Substitutions in a nanobody directed at formate dehydrogenase subunit delta

The target was formate dehydrogenase subunit delta from Gammaproteobacteria: MANEQRSSLTYMANQIADNLRHGATSEEAAVEQIHNHMEKFWARPMKRRIVADLDTTAAELDPLARRAVERLATKHA

The starting nanobody, numbered sequentially rather than by an antibody scheme, was: QVQLQESGGGLVQPGGSLRLSCAASGSTSSISMTGWYRQPPGKQREWVATILSDGSTYYADSVKGRFAISRDNAKNTVYLQMNDLKPEDTAVYYCNAIGRSGVSWGQGTQVTVSS

Structure prediction before any mutation:
């Protein structure tokens, strides 16, 4: 893979999921870790944007990342 | 933007060791995690190890106990120490960094484990 920059929030969420899913003892634990990472490290506009786009991007999200974004949506509703 | 450069790959005999480096430049203060991935010949890229900005580390089962990820914040460099190398560890190794500016990937470094 070439040295490239990707700024898509969907792509970022999927990369976070890739990094965290294998360290978790269950899918629910992985979802919690992904969610907590976004809460801790993503700026508020980023979190709002990925939540706002969820209906159109759900199929592109990793299943665990999608569940983490859904948790963001309910927590910030 | 963040730019990443891997180094440290090479040819090594089974049981040997290598240390890979992932040097970051640019907007490095926004990086929240760095990961190592590898792509074996003819296979899909697979995750190897991750380090978070808080120091937490995670490893694929296939490398636990043999590989260690670490970070030198002064040099903006993440390392992958690879011990007890096996032929199945042969791959191009890539690092990525995730931060507020997005995801950046390095160009890769070849690791070949052959007798």
């Amino acid at each position: 893979m070439a040295n490239e920059q990707r700024s898509s929030l969907t792509y970022m969420a999927n990369q976070i999921a890739d990094n965290l899913r294998h360290g978790a003892t269950s899918e629910e634990a992985a979802v919690e870790q992904i969610h907590n990472h976004m809460e801790k490290f993503w700026a508020r506009p980023m979190k709002r944007r990925i939540v706002a786009d969820l209906d159109t991007t759900a199929a592109e999200l990793d299943p665990l990342a999608r569940r983490a974004v859904e948790r963001l949506a309910t927590k910030h509703a | 933007q963040v730019q990443l450069q891997e180094s440290g790959g090479g040819l090594v005999q089974p049981g040997g060791s290598l240390r890979l480096s992932c040097a970051a430049s640019g907007s490095t203060s926004s990086i929240s995690m760095t990961g190592w991935y590898r792509q074996p010949p003819g296979k899909q890229r697979e995750w190897v190890a991750t380090i978070l900005s808080d120091g937490s580390t995670y490893y694929a089962d296939s490398v636990k106990g043999r590989f260690a990820i670490s970070r030198d914040n002064a040099k903006n460099t993440v390392y992958l120490q690879m011990n007890d190398l096996k032929p199945e560890d042969t791959a191009v190794y890539y690092c990525n960094a995730i931060g507020r500016s997005g995801v950046s990937w390095g160009q890769g470094t070849q690791v070949t484990v052959s007798s």

All structures and binding outcomes described here were computed, and none was measured experimentally.

The first step, S104H, replaced a CDR3 serine that hydrogen-bonded to target Q5. The modelled interface deteriorated sharply. The variant could not be placed reliably on the target, perhaps because an imidazole ring did not fit where the small hydroxyl had been.

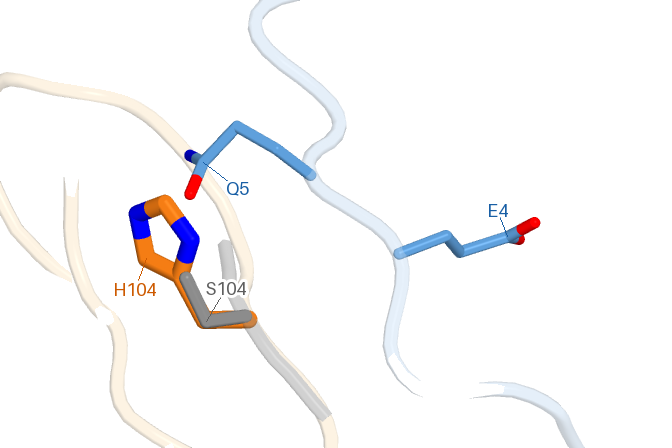
S104H overlaid on the earlier pose near target E4 and Q5, with the old side chain gray, the new one orange and target residues blue. Only one of the repeated predictions is pictured each time, with dashes for its possible hydrogen bonds; the discussion ignores those that don't recur across predictions.

R100K changed a CDR3 arginine that only grazed target F41, A43 and M46. This substitution was expected to hurt. No dependable binding pose emerged, and since the charge was conserved, those faint contacts offered little explanation.

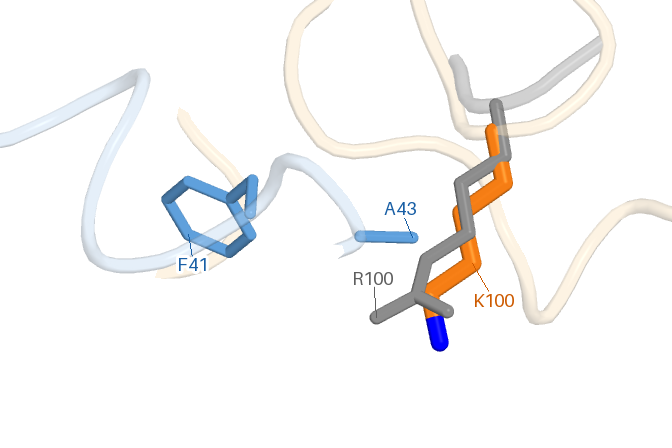
R100K beside target F41 and A43.

In CDR2, L52Q replaced a leucine that lay against target L20. The modelled interface improved, and the variant became the incumbent. The glutamine hydrogen-bonded to target H37, suggesting that an amide able to reach the histidine was worth more here than the nonpolar contact.

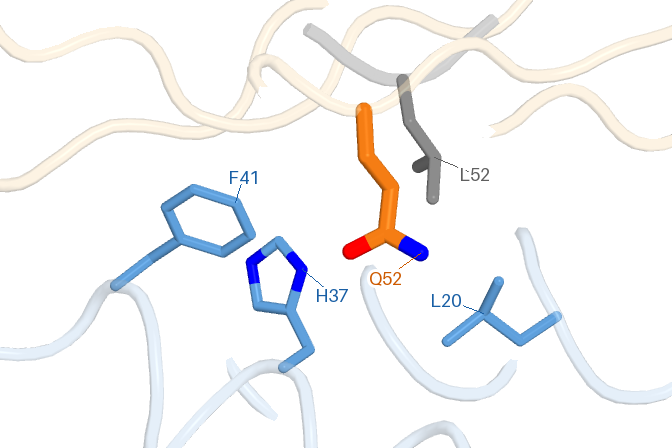
L52Q with target L20, H37 and F41.

The next step combined T50H in CDR2 with I98S in CDR3. The threonine had rested on target N19 and hydrogen-bonded to its side chain and backbone, while the isoleucine had packed against target Q15 and I16. The pair was expected to hurt badly. It gave no trustworthy pose; crowding at one site and lost nonpolar packing at the other were both plausible causes.

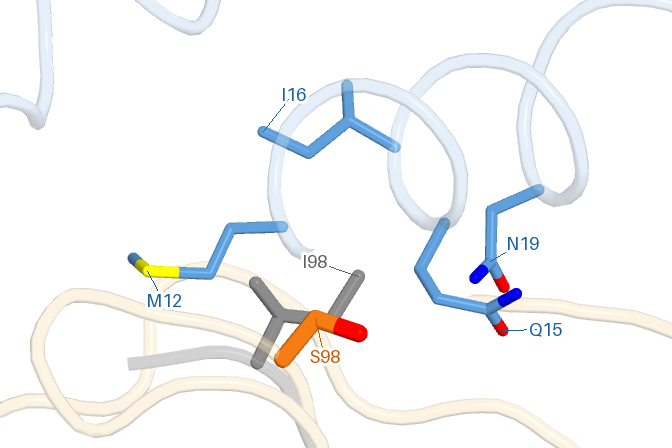
I98S overlaid on the earlier pose, with target M12, Q15, I16 and N19.

N96D altered a CDR3 asparagine that hydrogen-bonded to target Q15. A large deterioration of the modelled interface followed, leaving the nanobody's placement uncertain. Aspartate has nearly the same shape but lacks the amide donor, and its charge was probably costly to bury.

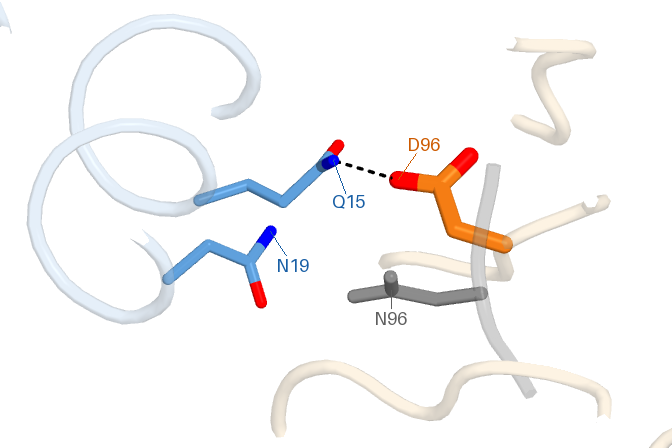
N96D near target Q15 and N19.

T34Q lengthened a CDR1 residue that had only marginal contact with target N19. The modelled interface was about as good as before, and the incumbent stayed. The glutamine found no lasting partner on the target. Elsewhere, binder Y37 gained a hydrogen bond to target Q15, while binder T50 lost one to target N19 and binder D54 lost its salt bridge to target K40. These shifts may have roughly cancelled.

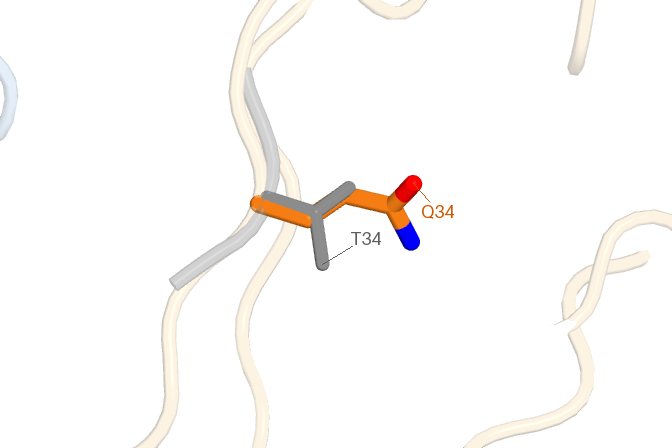
T34Q, with no target residue close enough to be drawn.

T50H was then made alone, again replacing the threonine bonded to target N19. The modelled interface deteriorated. Histidine kept the packing and the backbone hydrogen bond, but not the bond to the asparagine side chain. Binder Y37 and Y58 gained contacts, but binder M33 and W47 lost some packing, and binder Q52 lost its bond to target H37. The ring apparently disturbed its neighbours, and the larger loss with the earlier pair implied that I98S had added harm.

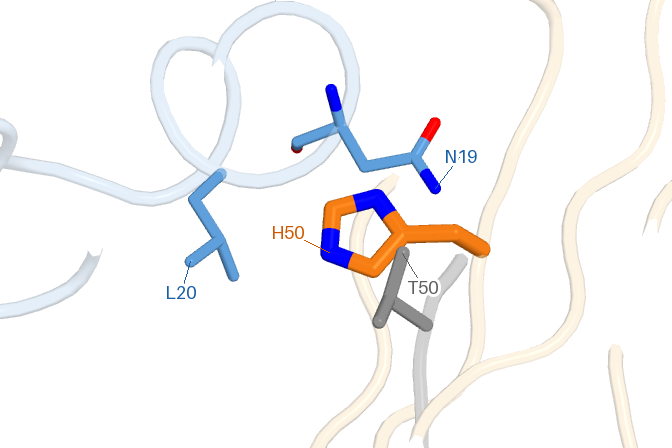
T50H with target N19 and L20.

G102K added a long, charged side chain where a CDR3 glycine had brushed target Q5, R6, S7 and M12. It was expected to hurt. The lysine merely skimmed target M12, and although binder Y58 gained packing against target G23, the salt bridge from binder D54 to target K40 disappeared. The loop may have depended on the flexibility of glycine.

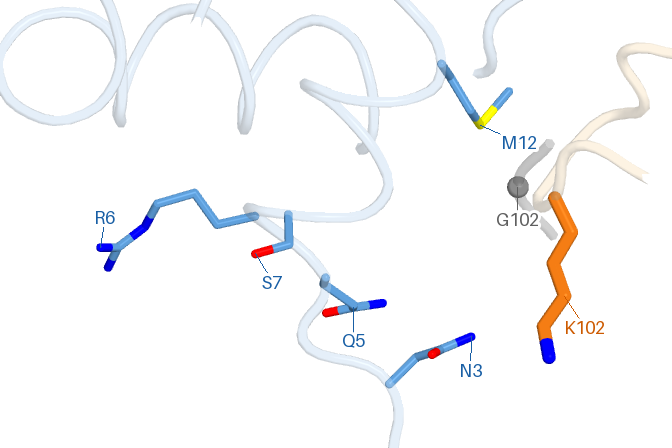
G102K among target N3, Q5, R6, S7 and M12.

T50M put a nonpolar side chain in place of the threonine that hydrogen-bonded to target N19. The modelled interface deteriorated as a result. Methionine lay against target N19 and L20 without those bonds; binder W47 gained a hydrogen bond to target N19, and binder Y58 lost its packing against target L20. Together with T50H, this suggested that the site suited a small hydroxyl-bearing residue.

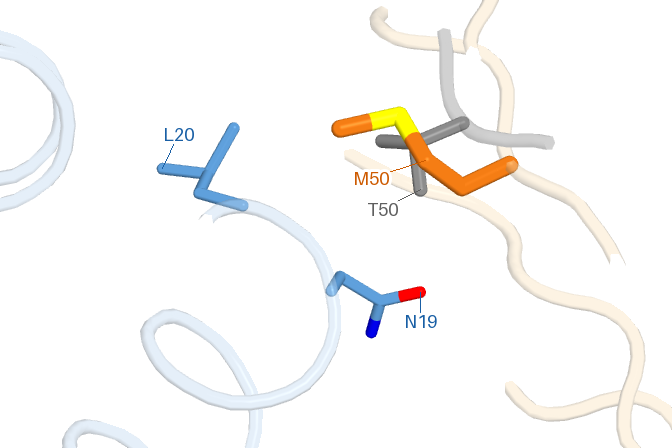
T50M beside target N19 and L20.

In CDR1, S32R replaced a serine that hydrogen-bonded to target H37 and sat against target F41. The substitution was expected to hurt severely. No convincing complex was obtained, probably because arginine was too large for the space beside these rings.

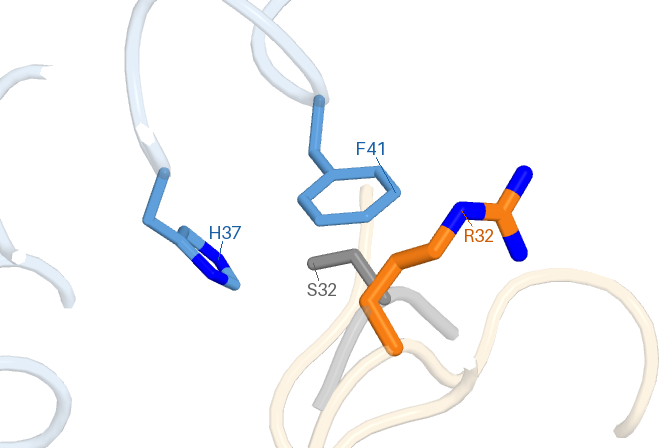
S32R with target H37 and F41.

G35E changed a CDR1 glycine in slight contact with target N19. The modelled interface deteriorated greatly, and the pose became unreliable. There was probably little room for a charged side chain so near that closely surrounded asparagine.

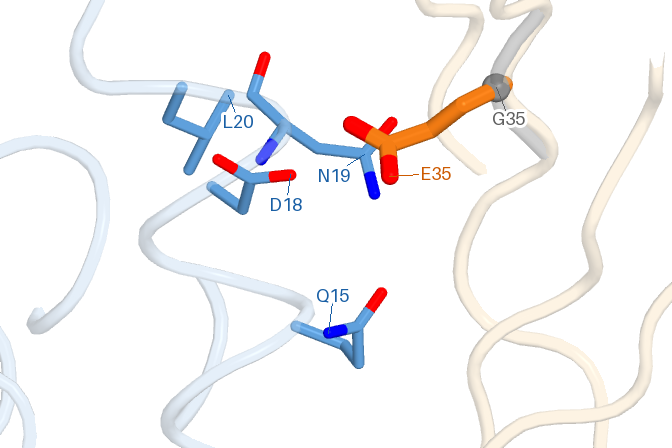
G35E overlaid on the earlier pose, near target Q15, D18, N19 and L20.

M33L and Q52P were introduced together. The CDR1 methionine had packed against target I16, N19, L20 and H37, and the glutamine had hydrogen-bonded to that same histidine. The combination was expected to hurt. Leucine kept all the packing except that with target I16, whereas proline only grazed target L20. Binder Y58 gained contact with target G23, and binder D54 lost its salt bridge. Proline's inability to bond to the histidine was a plausible cause, though this step did not isolate it.

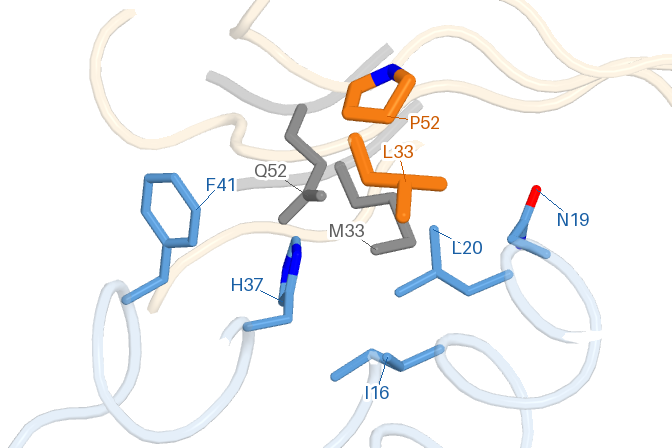
M33L and Q52P with target I16, N19, L20, H37 and F41.

R100S and S101G shortened adjacent CDR3 residues. In the incumbent, the arginine rested on target M46 and the serine hydrogen-bonded to target Q5. The modelled interface was essentially unchanged in quality, and neither substitution was kept. The new serine lightly touched target M12 and M46, and the glycine target R6 and S7. The bonds to target Q5 thus seemed dispensable, at least in this combination.

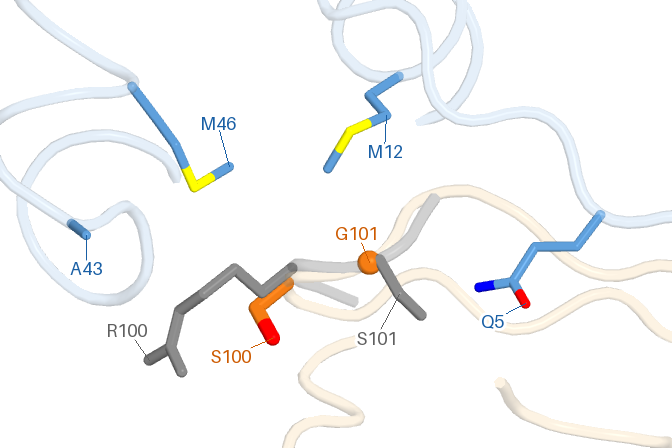
R100S and S101G near target Q5, M12, A43 and M46.

Another step paired M33W, at the methionine lying among target I16, N19, L20 and H37, with S53K, at a CDR2 serine just reaching target F41. The modelled interface deteriorated steeply, with no reliable pose. Tryptophan may have overfilled the methionine's site, but the lysine could also have contributed.

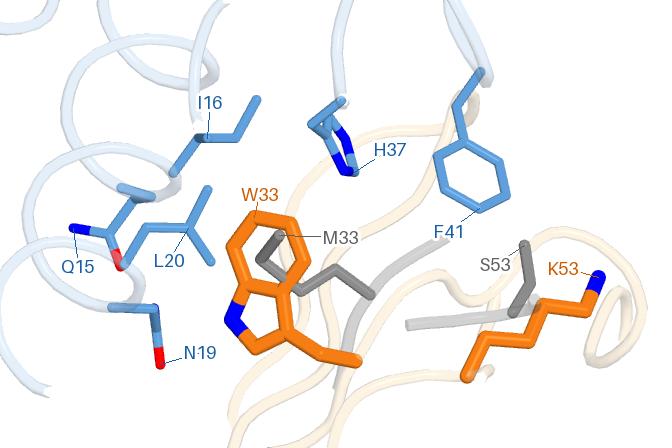
M33W and S53K with target Q15, I16, N19, L20, H37 and F41.

S32Y and I98F placed aromatic rings where serine had contacted target H37 and F41, and isoleucine target Q15 and I16. Together they were expected to hurt greatly. The nanobody could not be positioned with confidence, which suggested crowding at one or both sites.

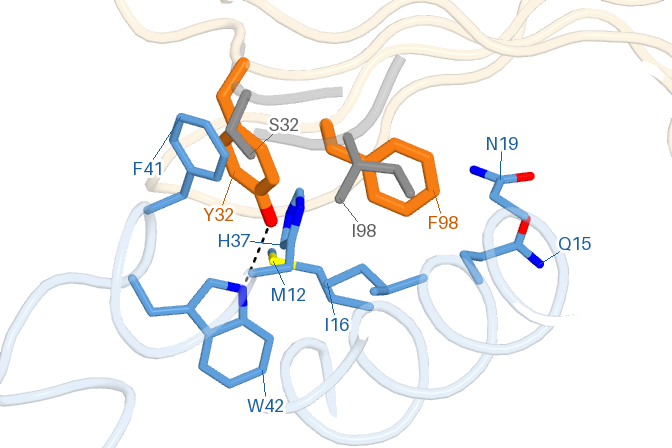
S32Y and I98F among target M12, Q15, I16, N19, H37, F41 and W42.

M33L was next paired with R100L, replacing the methionine that met target I16, N19, L20 and H37 and the arginine that lay on target M46. The pair was expected to help, and both substitutions entered the incumbent. Binder L33 kept these contacts apart from target I16, and binder L100 packed against target M46. Leucine may have suited that nonpolar partner better than arginine did, but neither substitution could be credited alone. The result also pointed to Q52P as the likelier liability in the earlier pairing with M33L.

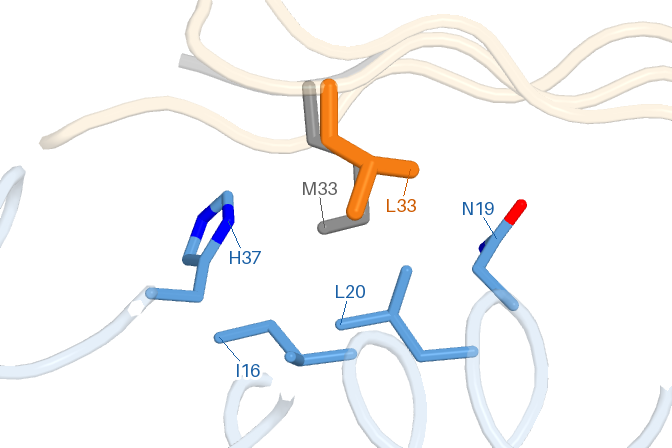
M33L beside target I16, N19, L20 and H37.

I98V removed a methyl group from the CDR3 residue packed against target Q15 and I16. The modelled interface improved, and the substitution was retained. Valine kept the same partners, while target Q15 gained a hydrogen bond with binder Y37 and packing with binder N96. A slightly smaller, still nonpolar side chain may have let these neighbours settle closer.

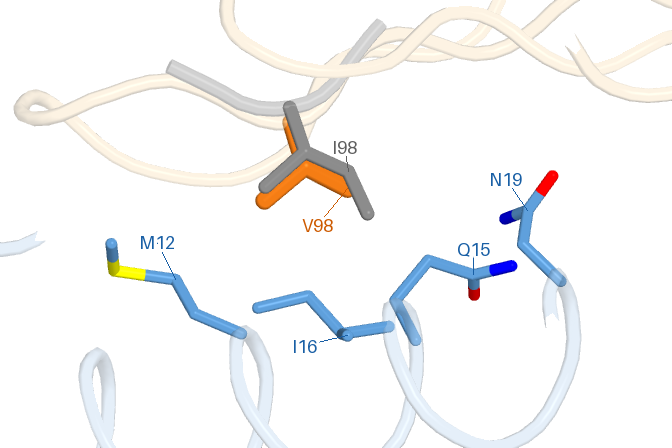
I98V with target M12, Q15, I16 and N19.

The best design overall carried M33L, L52Q, I98V and R100L. Its modelled interface was greatly improved over the start and was predicted with moderate confidence. Its sequence was: QVQLQESGGGLVQPGGSLRLSCAASGSTSSISLTGWYRQPPGKQREWVATIQSDGSTYYADSVKGRFAISRDNAKNTVYLQMNDLKPEDTAVYYCNAVGLSGVSWGQGTQVTVSS

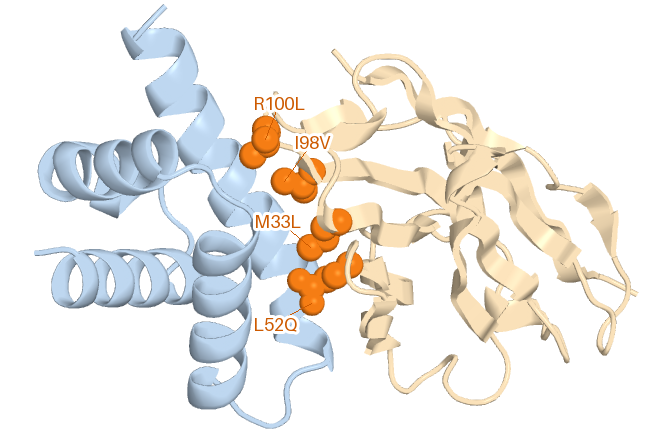
The whole final complex, with the target pale blue, the binder pale orange and side chains that differ from the start as orange spheres.

The predictions favored a binder fitted closely around target Q15, N19, L20, H37 and F41. Target N19 was held by binder T50 and the framework residues Y37 and W47, and threonine suited position 50 better than histidine or methionine. Target H37 was best served by the neutral hydrogen-bonding binder residues S32 and Q52. Moderately sized aliphatic side chains supplied packing, with binder L33 against target L20, V98 against target Q15 and I16, and L100 against target M46. Binder D54 formed a salt bridge with target K40, and binder V103 and W105 engaged target Y11, although these positions were never varied.

The predictions also favored keeping glycine at binder positions 35 and 102, a neutral amide at 96 and serine at 104. They argued against new charges at 32, 35, 96 and 102, and against lysine at 100. Less certainly, because the evidence came from paired substitutions, they disfavored aromatic rings at 32, 33 and 98, serine at 98 and proline at 52.